# Reading an antibody interface with GroES, mutation by mutation

The target was the bacterial co-chaperonin GroES.

Target sequence: MSVRPLHNKILVERDEAEGRTESGIYLPESSKDRPKTGTIKAVGDGSLNTETGERIPLTVKAGDRVIFSSYAGTEIKLDGEELLIMSEDDILAIID

Starting antibody Fv: VH: EVQLVESGGGLVQPGGSLKLSCAASGFTFSDYDINWVRQAPGKGLEWVARIDDKLTFYDTYYADSVKDRFTISRDDSKNTAYLQMNNLKTEDTAVYYCARDDGATDTAFAYWGQGTLVTVSS VL: QTVVTQEPSLTVSPGGTVTLTCGSSTGAGIGGYRWNWVQQKPGQAPRGLIGSTFRRSSGTPARFSGSLLGGKAALTLSGVQPEDEAEYYCLLVTPSSAVFGGGTKLTVL

This is the structural model for those sequences.
């Protein structure tokens, strides 16, 4: 199943929470946070200008890694995959 | 053990100022958002302010009832958050709690301090 | 602005089942994962029970469950114990704010 965002919405896959060190040792509590970073999987066609009929394209694109606001987006689960639908406005930065 | 300890409460006259502290231990402080929540005597909980963590640029947010009078801040080197309260009113009388924001993984506001009482009266 | 509404009080017998609800004046929209539940016993600081609408926090007994019912957030207690007598607050969290409900006083008789 695939989901296609509309307008200025984007589909984001949240990064996995870091549950252990590189050596495999499981860290306590602080390593379990759900990251506020992720990868854009799909973007909408942009906001519609109702006076001109033109679409205003998004600044972000599929493949971008991003930092987003706390509590941004709506969580959905499709075929065991946890995803977020959010507005481009919820994006704070692109990680280069 | 996750621990939050509020301090700085007391009696103050209307129009006065007070600065609360929330000392944290048992976790990596800079990885968490911190919230202040208050409870007037015999009343329910009211969210006051949030300060985001280092990754999300320490952004701050306030309830309308305290906007422009209260300032939330943090010093990650001291594992402490602060609430500067100015132009205090009698309706600000409450127990003030700080809470660690766990919302990205678990319950928002999973861990709370014991609270510090602020009384605003003449 | 946003108002979160809860039943003021509910009563349940020990061993019974009770469901507490929270409604938002703005509706939950598609953001149904923004609801949280907090328990406060008399004379104590609150503690978190349920996050992301459905997820029990560490230490929350299995008899507590979170759900969505008819456009409202719901907290269901199955097999209620006397120690569950408390005030229960839901809260709706957004990127820029958090709004608590007025609280439900649960009496276990």
């Amino acid at each position: 199943m695939s989901v296609r965002p509309l307008h200025n919405k984007i589909l984001v896959e949240r990064d996995e929470a870091e549950g252990r060190t590189e050596s495999g040792i499981y860290l306590p509590e602080s390593s379990k946070d759900r990251p506020k970073t992720g990868t854009i999987k799909a973007v909408g066609d942009g906001s519609l200008n109702t006076e001109t009929g033109e679409r205003i394209p998004l600044t972000v694109k599929a493949g971008d890694r991003v930092i987003f606001s706390s509590y941004a987006g709506t969580e959905i689960k499709l075929d065991g995959e946890e995803l977020l639908i959010m507005s481009e406005d919820d994006i704070l930065a692109i990680i280069d | 053990e996750v621990q939050l300890v509020e301090s700085g409460g007391g009696l103050v006259q209307p129009g006065g100022s007070l600065k609360l502290s929330c000392a944290a231990s048992g976790f990596t402080f800079s990885d968490y958002d911190i919230n202040w929540v208050r409870q007037a005597p015999g009343k329910g909980l009211e969210w006051v302010a949030r300060i985001d963590d280092k990754l999300t640029f320490y952004d701050t947010y306030y309830a309308d009832s305290v906007k422009d009078r209260f300032t939330i801040s943090r010093d990650d080197s001291k594992n402490t958050a602060y609430l500067q309260m100015n132009n205090l009113k009698t309706e600000d009388t409450a127990v003030y709690y700080c809470a660690r924001d766990d919302g990205a993984t678990d319950t928002a506001f999973a861990y709370w301090g014991q609270g510090t009482l602020v009384t605003v009266s003449s | 602005q946003t108002v979160v509404t809860q039943e003021p009080s509910l009563t349940v017998s020990p061993g019974g089942t009770v469901t507490l609800t929270c409604g938002s004046s703005t509706g939950a929209g598609i953001g149904g994962y923004r609801w949280n539940w907090v328990q406060q016993k008399p004379g104590q600081a609150p503690r978190g029970l349920i996050g992301s609408t459905f997820r029990r926090s560490s230490g929350t007994p299995a008899r507590f469950s979170g759900s969505l019912l008819g456009g409202k957030a719901a907290l269901t207690l199955s097999g209620v114990q006397p120690e569950d007598e408390a005030e229960y607050y839901c809260l709706l969290v957004t990127p820029s704010s958090a709004v608590f409900g007025g609280g439900t006083k649960l009496t276990v008789l």

The prefixes H: and L: mark the binder's heavy and light chains, and unprefixed residues belong to the target. Numbering is sequential along each chain. All structures and outcomes came from computation rather than experiment.

The site combined a charged loop carrying Asp33, Arg34 and Lys36, a second loop around Ser70 and Tyr71, and strands presenting Ile67, Glu75 and Leu92. The heavy chain initially met the charged loop, Ile67 and Leu92, the light chain reached Glu75, and both surrounded Tyr71. Each candidate was made from the running best, beginning with the starting design.

## 1. L:p.Tyr33Phe

L:Tyr33, in CDR-L1, rested against Glu75, and this mutation removed its hydroxyl. Neither the variant nor the running best was predicted to be the better binder, so tyrosine stayed. Phenylalanine kept the Glu75 contact, suggesting that the hydroxyl contributed little.

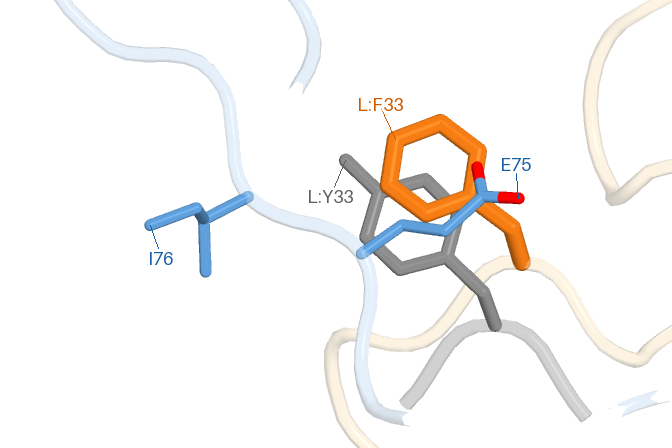
L:p.Tyr33Phe beside Glu75 and Ile76, with the old side chain gray, the new one orange and target residues blue. Only one of the repeated predictions is pictured each time, with dashes for its possible hydrogen bonds; the text follows the consensus of the predictions, so the two can differ.

## 2. H:p.Asp53Glu + H:p.Gly103Tyr

H:Asp53, in CDR-H2, formed a salt bridge with Lys36, while the backbone of H:Gly103, in CDR-H3, hydrogen-bonded to Tyr71. Predicted affinity improved, and both mutations were carried forward.

In a shifted pose, the longer glutamate kept the salt bridge and also packed against Lys36. The tyrosine lay against Ser30, Arg34 and Lys36, gaining a hydrogen bond to that lysine as H:Thr56 lost one. Fuller coverage of the charged loop probably helped, though neither mutation could be credited alone.

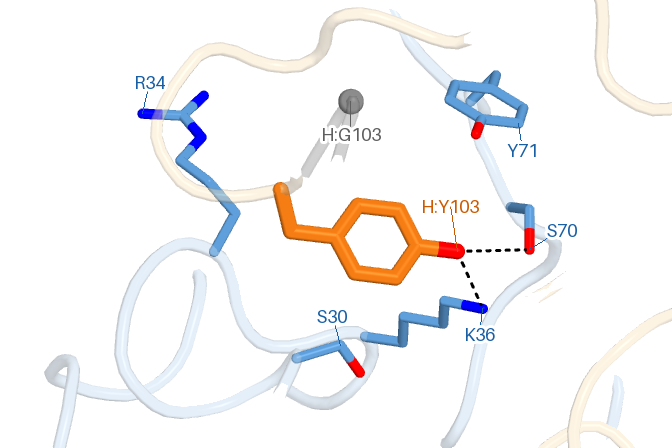
H:p.Gly103Tyr with Ser30, Arg34, Lys36, Ser70 and Tyr71.

## 3. H:p.Phe57Ile

H:Phe57, in CDR-H2, covered Ile67, Leu92 and Ala93. The variant was predicted to bind less tightly than the running best and was dropped. It could not be placed reliably on the target. Isoleucine is also hydrophobic, but its smaller, branched shape may have failed to span this patch.

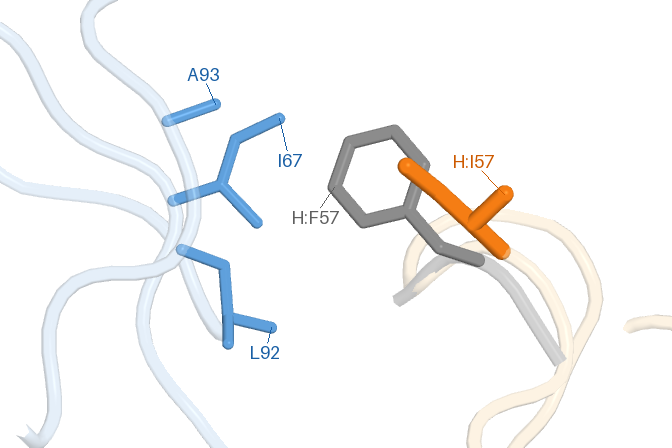
H:p.Phe57Ile overlaid on the earlier pose, with Ile67, Leu92 and Ala93.

## 4. H:p.Asp52Asn + L:p.Tyr33Leu

H:Asp52, in CDR-H2, only grazed Ser70, and L:Tyr33 leaned on Thr74 and Glu75. The prediction favored neither design, leaving the running best unchanged. Asparagine remained at the fringe of Ser70, while leucine made no lasting contact. Unless opposing effects cancelled, neither the lost charge nor the lost ring mattered much.

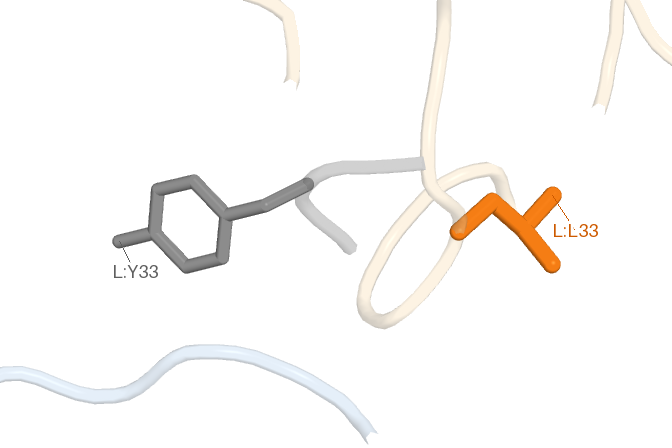
L:p.Tyr33Leu, with the old binder overlaid on the new pose and no target residue near enough to draw.

## 5. H:p.Glu53Gln + H:p.Thr56Asn

H:Glu53 paired with Lys36, and its CDR-H2 neighbor H:Thr56 packed against Lys36 and Leu92. Computed affinity declined, and the pair was set aside. No dependable pose emerged. Neutral glutamine cannot form a salt bridge and asparagine lacks threonine's methyl group, so either loss could have contributed.

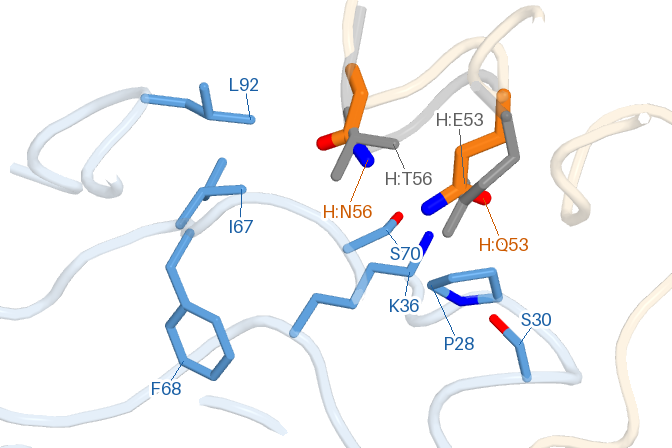
H:p.Glu53Gln + H:p.Thr56Asn overlaid on the earlier pose, near Lys36, Ile67, Ser70 and Leu92.

## 6. H:p.Arg50His + H:p.Glu53Phe

H:Arg50 reached from CDR-H2 to Tyr71, while H:Glu53 held Lys36. This variant was expected to bind far less tightly than the running best and was discarded. Its placement was uncertain, but histidine may have fallen short of Tyr71, and phenylalanine offered bulk where the lysine had had an opposite charge.

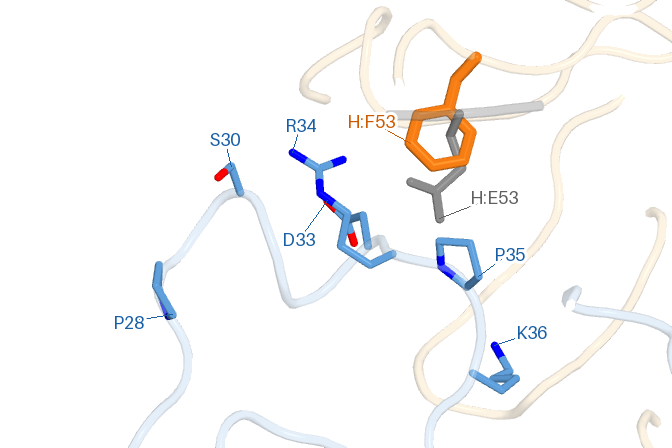
H:p.Glu53Phe with target residues including Asp33, Arg34, Pro35 and Lys36.

## 7. H:p.Asp101Tyr + H:p.Tyr103Glu

In CDR-H3, H:Asp101 hydrogen-bonded to Tyr71, and H:Tyr103 contacted Ser30, Arg34 and Lys36. Of the two designs, the running best was by far the better predicted binder and was retained. The variant gave no trustworthy pose. Crowding near Tyr71, or a new acid near the target's Asp33, might have been responsible.

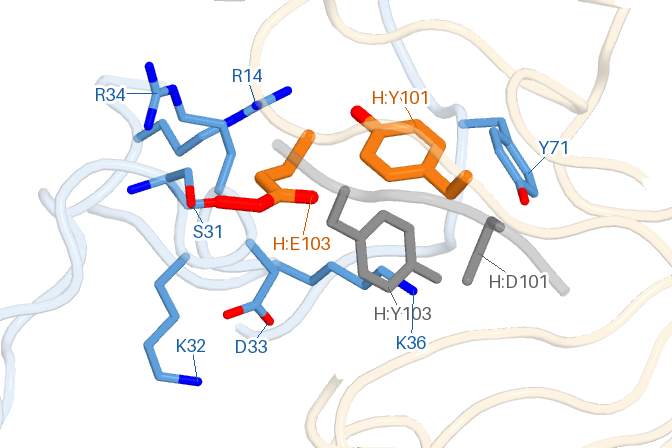
H:p.Asp101Tyr + H:p.Tyr103Glu with Arg14, Asp33, Arg34, Lys36 and Tyr71.

## 8. H:p.Asp52Phe + H:p.Tyr103Asn

H:Asp52 scarcely reached Ser70, whereas H:Tyr103 lay along the charged loop, hydrogen-bonded to Lys36. Modelled affinity rose, making this the running best.

Phenylalanine packed against Ser69 and Ser70. Asparagine settled against Asp33, with its backbone hydrogen-bonded to that of Arg34. Elsewhere, H:Asp106 gained a salt bridge to Arg14, and H:Asp31 left Pro28 and the similarly charged Glu29. Added packing and better charge pairing plausibly outweighed the lost tyrosine contacts, with the credit belonging to the pair.

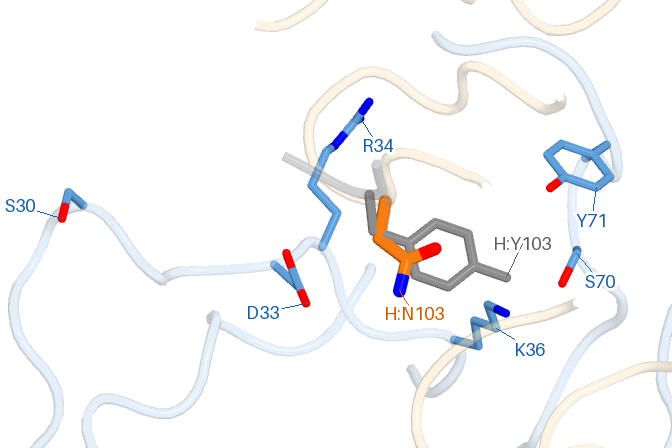
H:p.Tyr103Asn with Ser30, Asp33, Arg34 and Lys36.

## 9. L:p.Trp35Ala

L:Trp35, in CDR-L1, had no consistent contact with the target. The variant was predicted to bind more tightly and became the running best.

Alanine made no steady contact either, but H:Asp101 now packed against Tyr71 and H:Asp106 against Arg34. Removing the large ring may have let CDR-H3 settle differently, an indirect effect that the contacts alone could not establish.

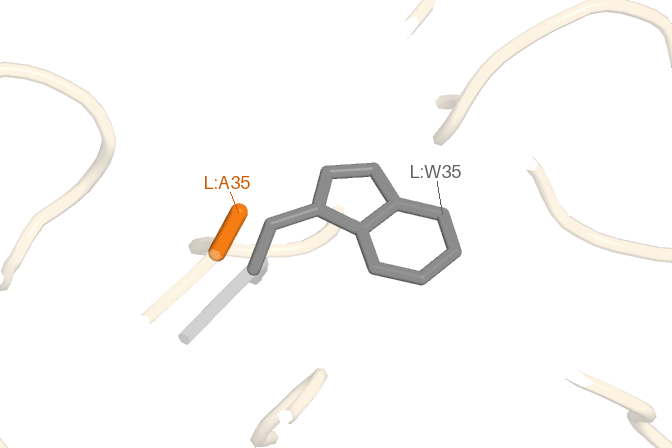
L:p.Trp35Ala, with no target residue close enough to show.

## 10. H:p.Phe109Val + L:p.Arg55Tyr

H:Phe109, in CDR-H3, brushed Tyr71. L:Arg55, in CDR-L2, formed salt bridges with Glu75 and Glu82 despite lying near Arg34. The running best was the better predicted binder and stayed.

Valine lost touch with the target, and tyrosine offered only a hydrogen bond to Glu75. Losing the salt bridges probably cost more than relief from Arg34 repaid, although the valine could also have mattered.

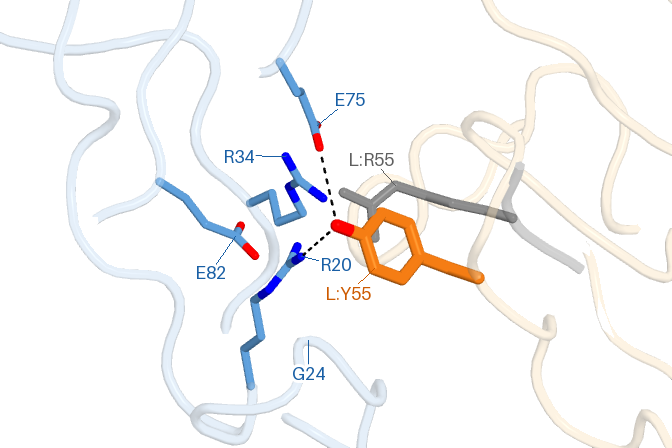
L:p.Arg55Tyr with Arg34, Glu75 and Glu82.

## 11. H:p.Asp33Pro + L:p.Thr94Ser

H:Asp33, in CDR-H1, formed a salt bridge with Lys36 and a hydrogen bond with Ser70. L:Thr94, in CDR-L3, skimmed Tyr71. Predicted affinity fell sharply, and neither mutation was kept.

Proline only grazed Ser70 and Tyr71, while serine behaved much like threonine. The loss of both aspartate interactions was therefore the likelier cause.

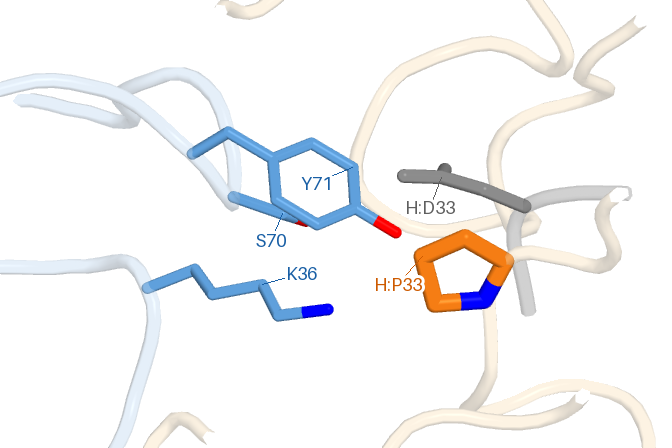
H:p.Asp33Pro with Lys36, Ser70 and Tyr71.

## 12. H:p.Thr56Glu + H:p.Asn103Gly

H:Thr56 sat against Lys36 and Leu92, and H:Asn103 engaged Asp33 and the Arg34 backbone. The variant was computed to bind less tightly than the running best and was dropped.

The pose moved. Glutamate gained a salt bridge to Lys36 and hydrogen bonds to Ser70, and glycine bonded to the Tyr71 backbone. However, H:Phe57 left Leu92 and Ala93, and H:Phe52 left Ser69. The new polar contacts apparently did not repay the lost packing.

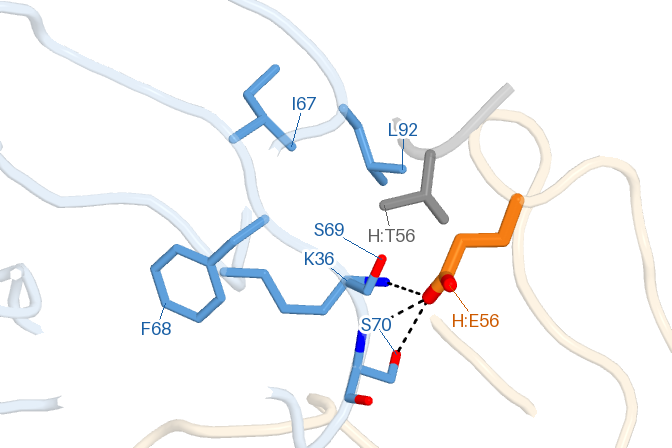
H:p.Thr56Glu with Lys36, Ser69, Ser70 and Leu92.

## 13. H:p.Asp33Glu + H:p.Leu55Asn

H:Asp33 linked Lys36 and Ser70, while H:Leu55, in CDR-H2, rested on Ile67. The prediction strongly favored the running best, which was retained. The variant had no reliable binding geometry. Glutamate preserved the charge but may have been too long, and polar asparagine was probably a poor partner for Ile67.

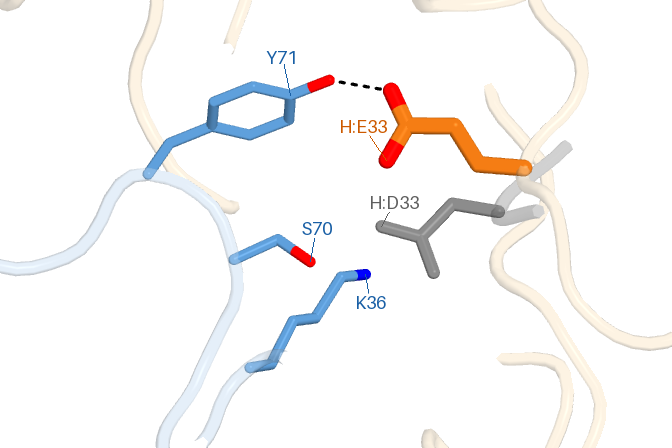
H:p.Asp33Glu with Lys36, Ser70 and Tyr71.

## 14. H:p.Asn103Asp + L:p.Thr94Asn

H:Asn103 touched Asp33 and bonded to the Arg34 backbone, while L:Thr94 lay at the edge of Tyr71. Expected affinity dropped steeply, and the pair was discarded.

The new aspartate made only glancing contact with the charged loop, and H:Asp106 lost its packing and salt bridge with Arg34. L:Asn94 remained peripheral, so repulsion between H:Asp103 and the target's Asp33 was a plausible cause.

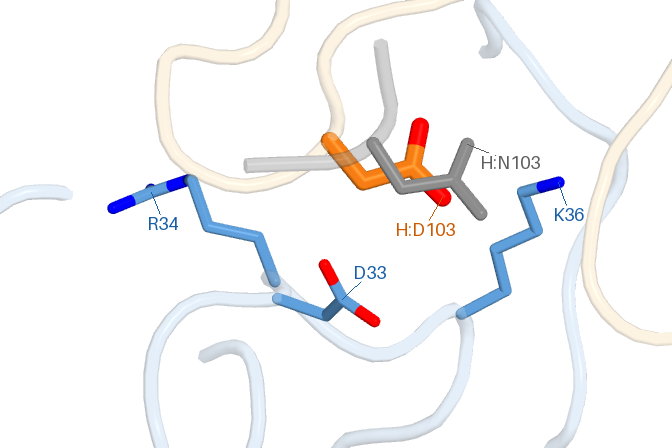
H:p.Asn103Asp with Asp33, Arg34 and Lys36.

## 15. H:p.Phe52Glu + H:p.Asn103Asp

H:Phe52 covered Ser69 and Ser70, and H:Asn103 held Asp33 and Arg34. This variant was predicted to bind much less tightly than the running best and was not kept.

In an altered pose, glutamate hydrogen-bonded to Ser70 and aspartate moved to Ser70 and Tyr71. H:Asp106 lost its salt bridges to Arg14 and Arg34 and ended up near Asp33. The extra acids seemed to disrupt the existing charge pairing.

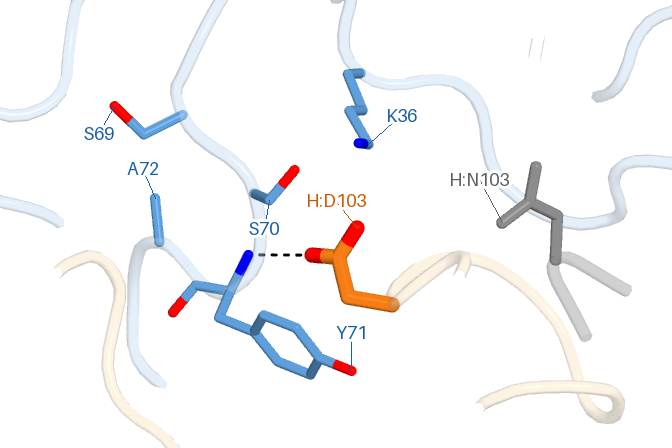
H:p.Asn103Asp near Lys36, Ser70 and Tyr71, with the old binder overlaid on the new pose.

## 16. H:p.Asp33Leu + L:p.Arg34Tyr

H:Asp33 bonded to Lys36 and Ser70. L:Arg34, in CDR-L1, lay near Arg14, packed against Tyr71 and hydrogen-bonded to the backbones of Ala72 and Gly73. The running best remained the better modelled binder by a wide margin.

Leucine traded both polar interactions for packing against Tyr71. Tyrosine contacted Tyr71 and Glu75 and kept the Gly73 bond, but lost Ala72. Added packing apparently could not replace well-placed polar groups.

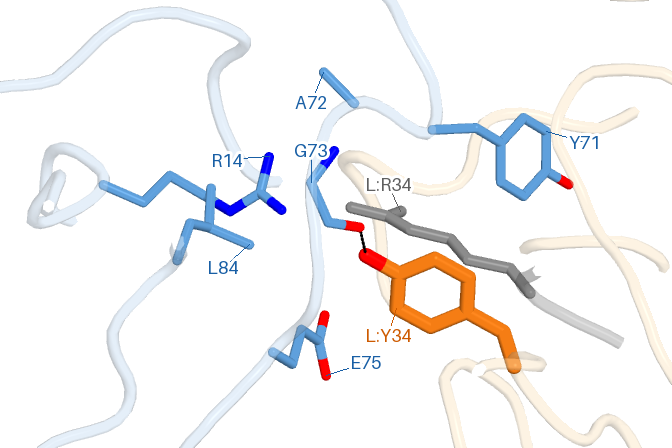
L:p.Arg34Tyr with Arg14, Tyr71, Ala72, Gly73 and Glu75.

## 17. H:p.Glu53Thr + H:p.Ala108Arg

H:Glu53 packed and paired with Lys36, while H:Ala108, in CDR-H3, just reached Tyr71. Computed affinity declined greatly, and both mutations were dropped. With no convincing pose, the cause remained uncertain. Threonine removed a charge partner for Lys36, and arginine may have crowded Tyr71.

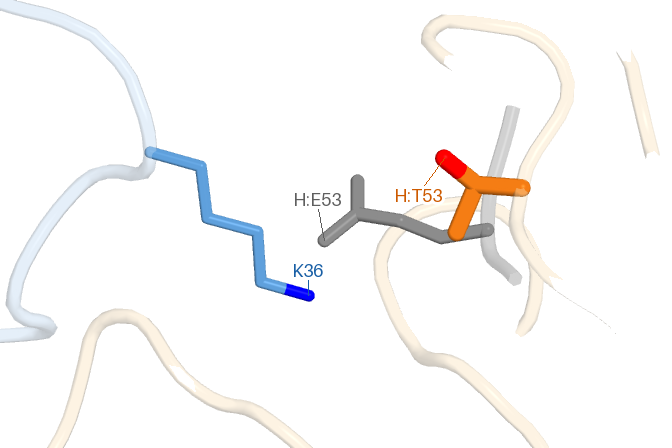
H:p.Glu53Thr overlaid on the earlier pose, beside Lys36.

## 18. H:p.Phe52Leu

H:Phe52 lay across Ser69 and Ser70. The leucine variant was predicted to bind less tightly than the running best, so phenylalanine stayed. Leucine hardly reached either serine, and L:Pro95 also lost its Ser69 contact. This single mutation isolated position 52 and suggested that the ring's breadth mattered beyond hydrophobicity alone.

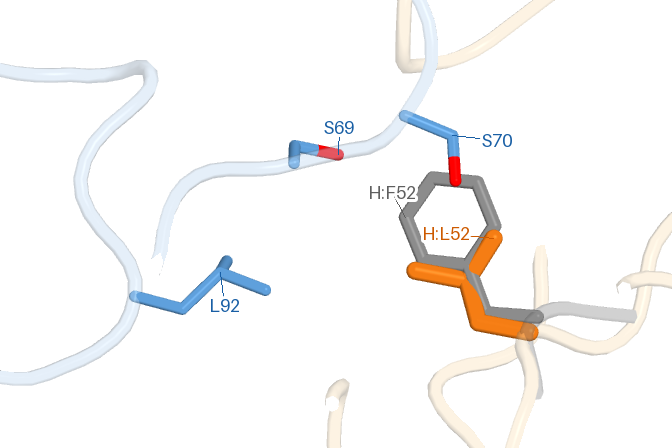
H:p.Phe52Leu with Ser69, Ser70 and Leu92.

## The overall best and what GroES asked of a binder

Candidate 9 was the overall best, ranking far above the start in predicted binding, with a moderately confident interface. It carried H:p.Asp52Phe + H:p.Asp53Glu + H:p.Gly103Asn + L:p.Trp35Ala.

Final sequence: VH: EVQLVESGGGLVQPGGSLKLSCAASGFTFSDYDINWVRQAPGKGLEWVARIFEKLTFYDTYYADSVKDRFTISRDDSKNTAYLQMNNLKTEDTAVYYCARDDNATDTAFAYWGQGTLVTVSS VL: QTVVTQEPSLTVSPGGTVTLTCGSSTGAGIGGYRANWVQQKPGQAPRGLIGSTFRRSSGTPARFSGSLLGGKAALTLSGVQPEDEAEYYCLLVTPSSAVFGGGTKLTVL

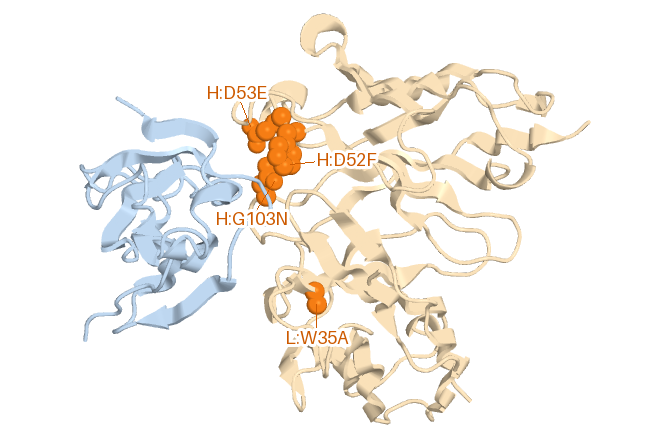
The final complex, with the target pale blue, the binder pale orange and side chains that differ from the start as orange spheres.

The predictions favored precisely placed charges: H:Asp33 and H:Glu53 at Lys36, H:Asp106 at Arg14 and Arg34, and L:Arg55 at Glu75 and Glu82. They also favored aromatic packing, with H:Phe52 over Ser69 and Ser70 and H:Phe57 over Leu92 and Ala93, beside the hydrophobic H:Leu55 on Ile67. Tyr71 was enclosed by H:Arg50, H:Asp101, L:Arg34, L:Val93 and L:Pro95. Neutral H:Asn103 suited the charged loop, small L:Ala35 helped without steady contact, and L:Tyr33 tolerated substitution.

The predictions argued against smaller aliphatic replacements for either phenylalanine, each of which was tested alone. On the less direct evidence of paired mutations, they also disfavored removing the acids around Lys36, placing an acid at heavy-chain position 103, and gaining polar contacts at the expense of the hydrophobic patch.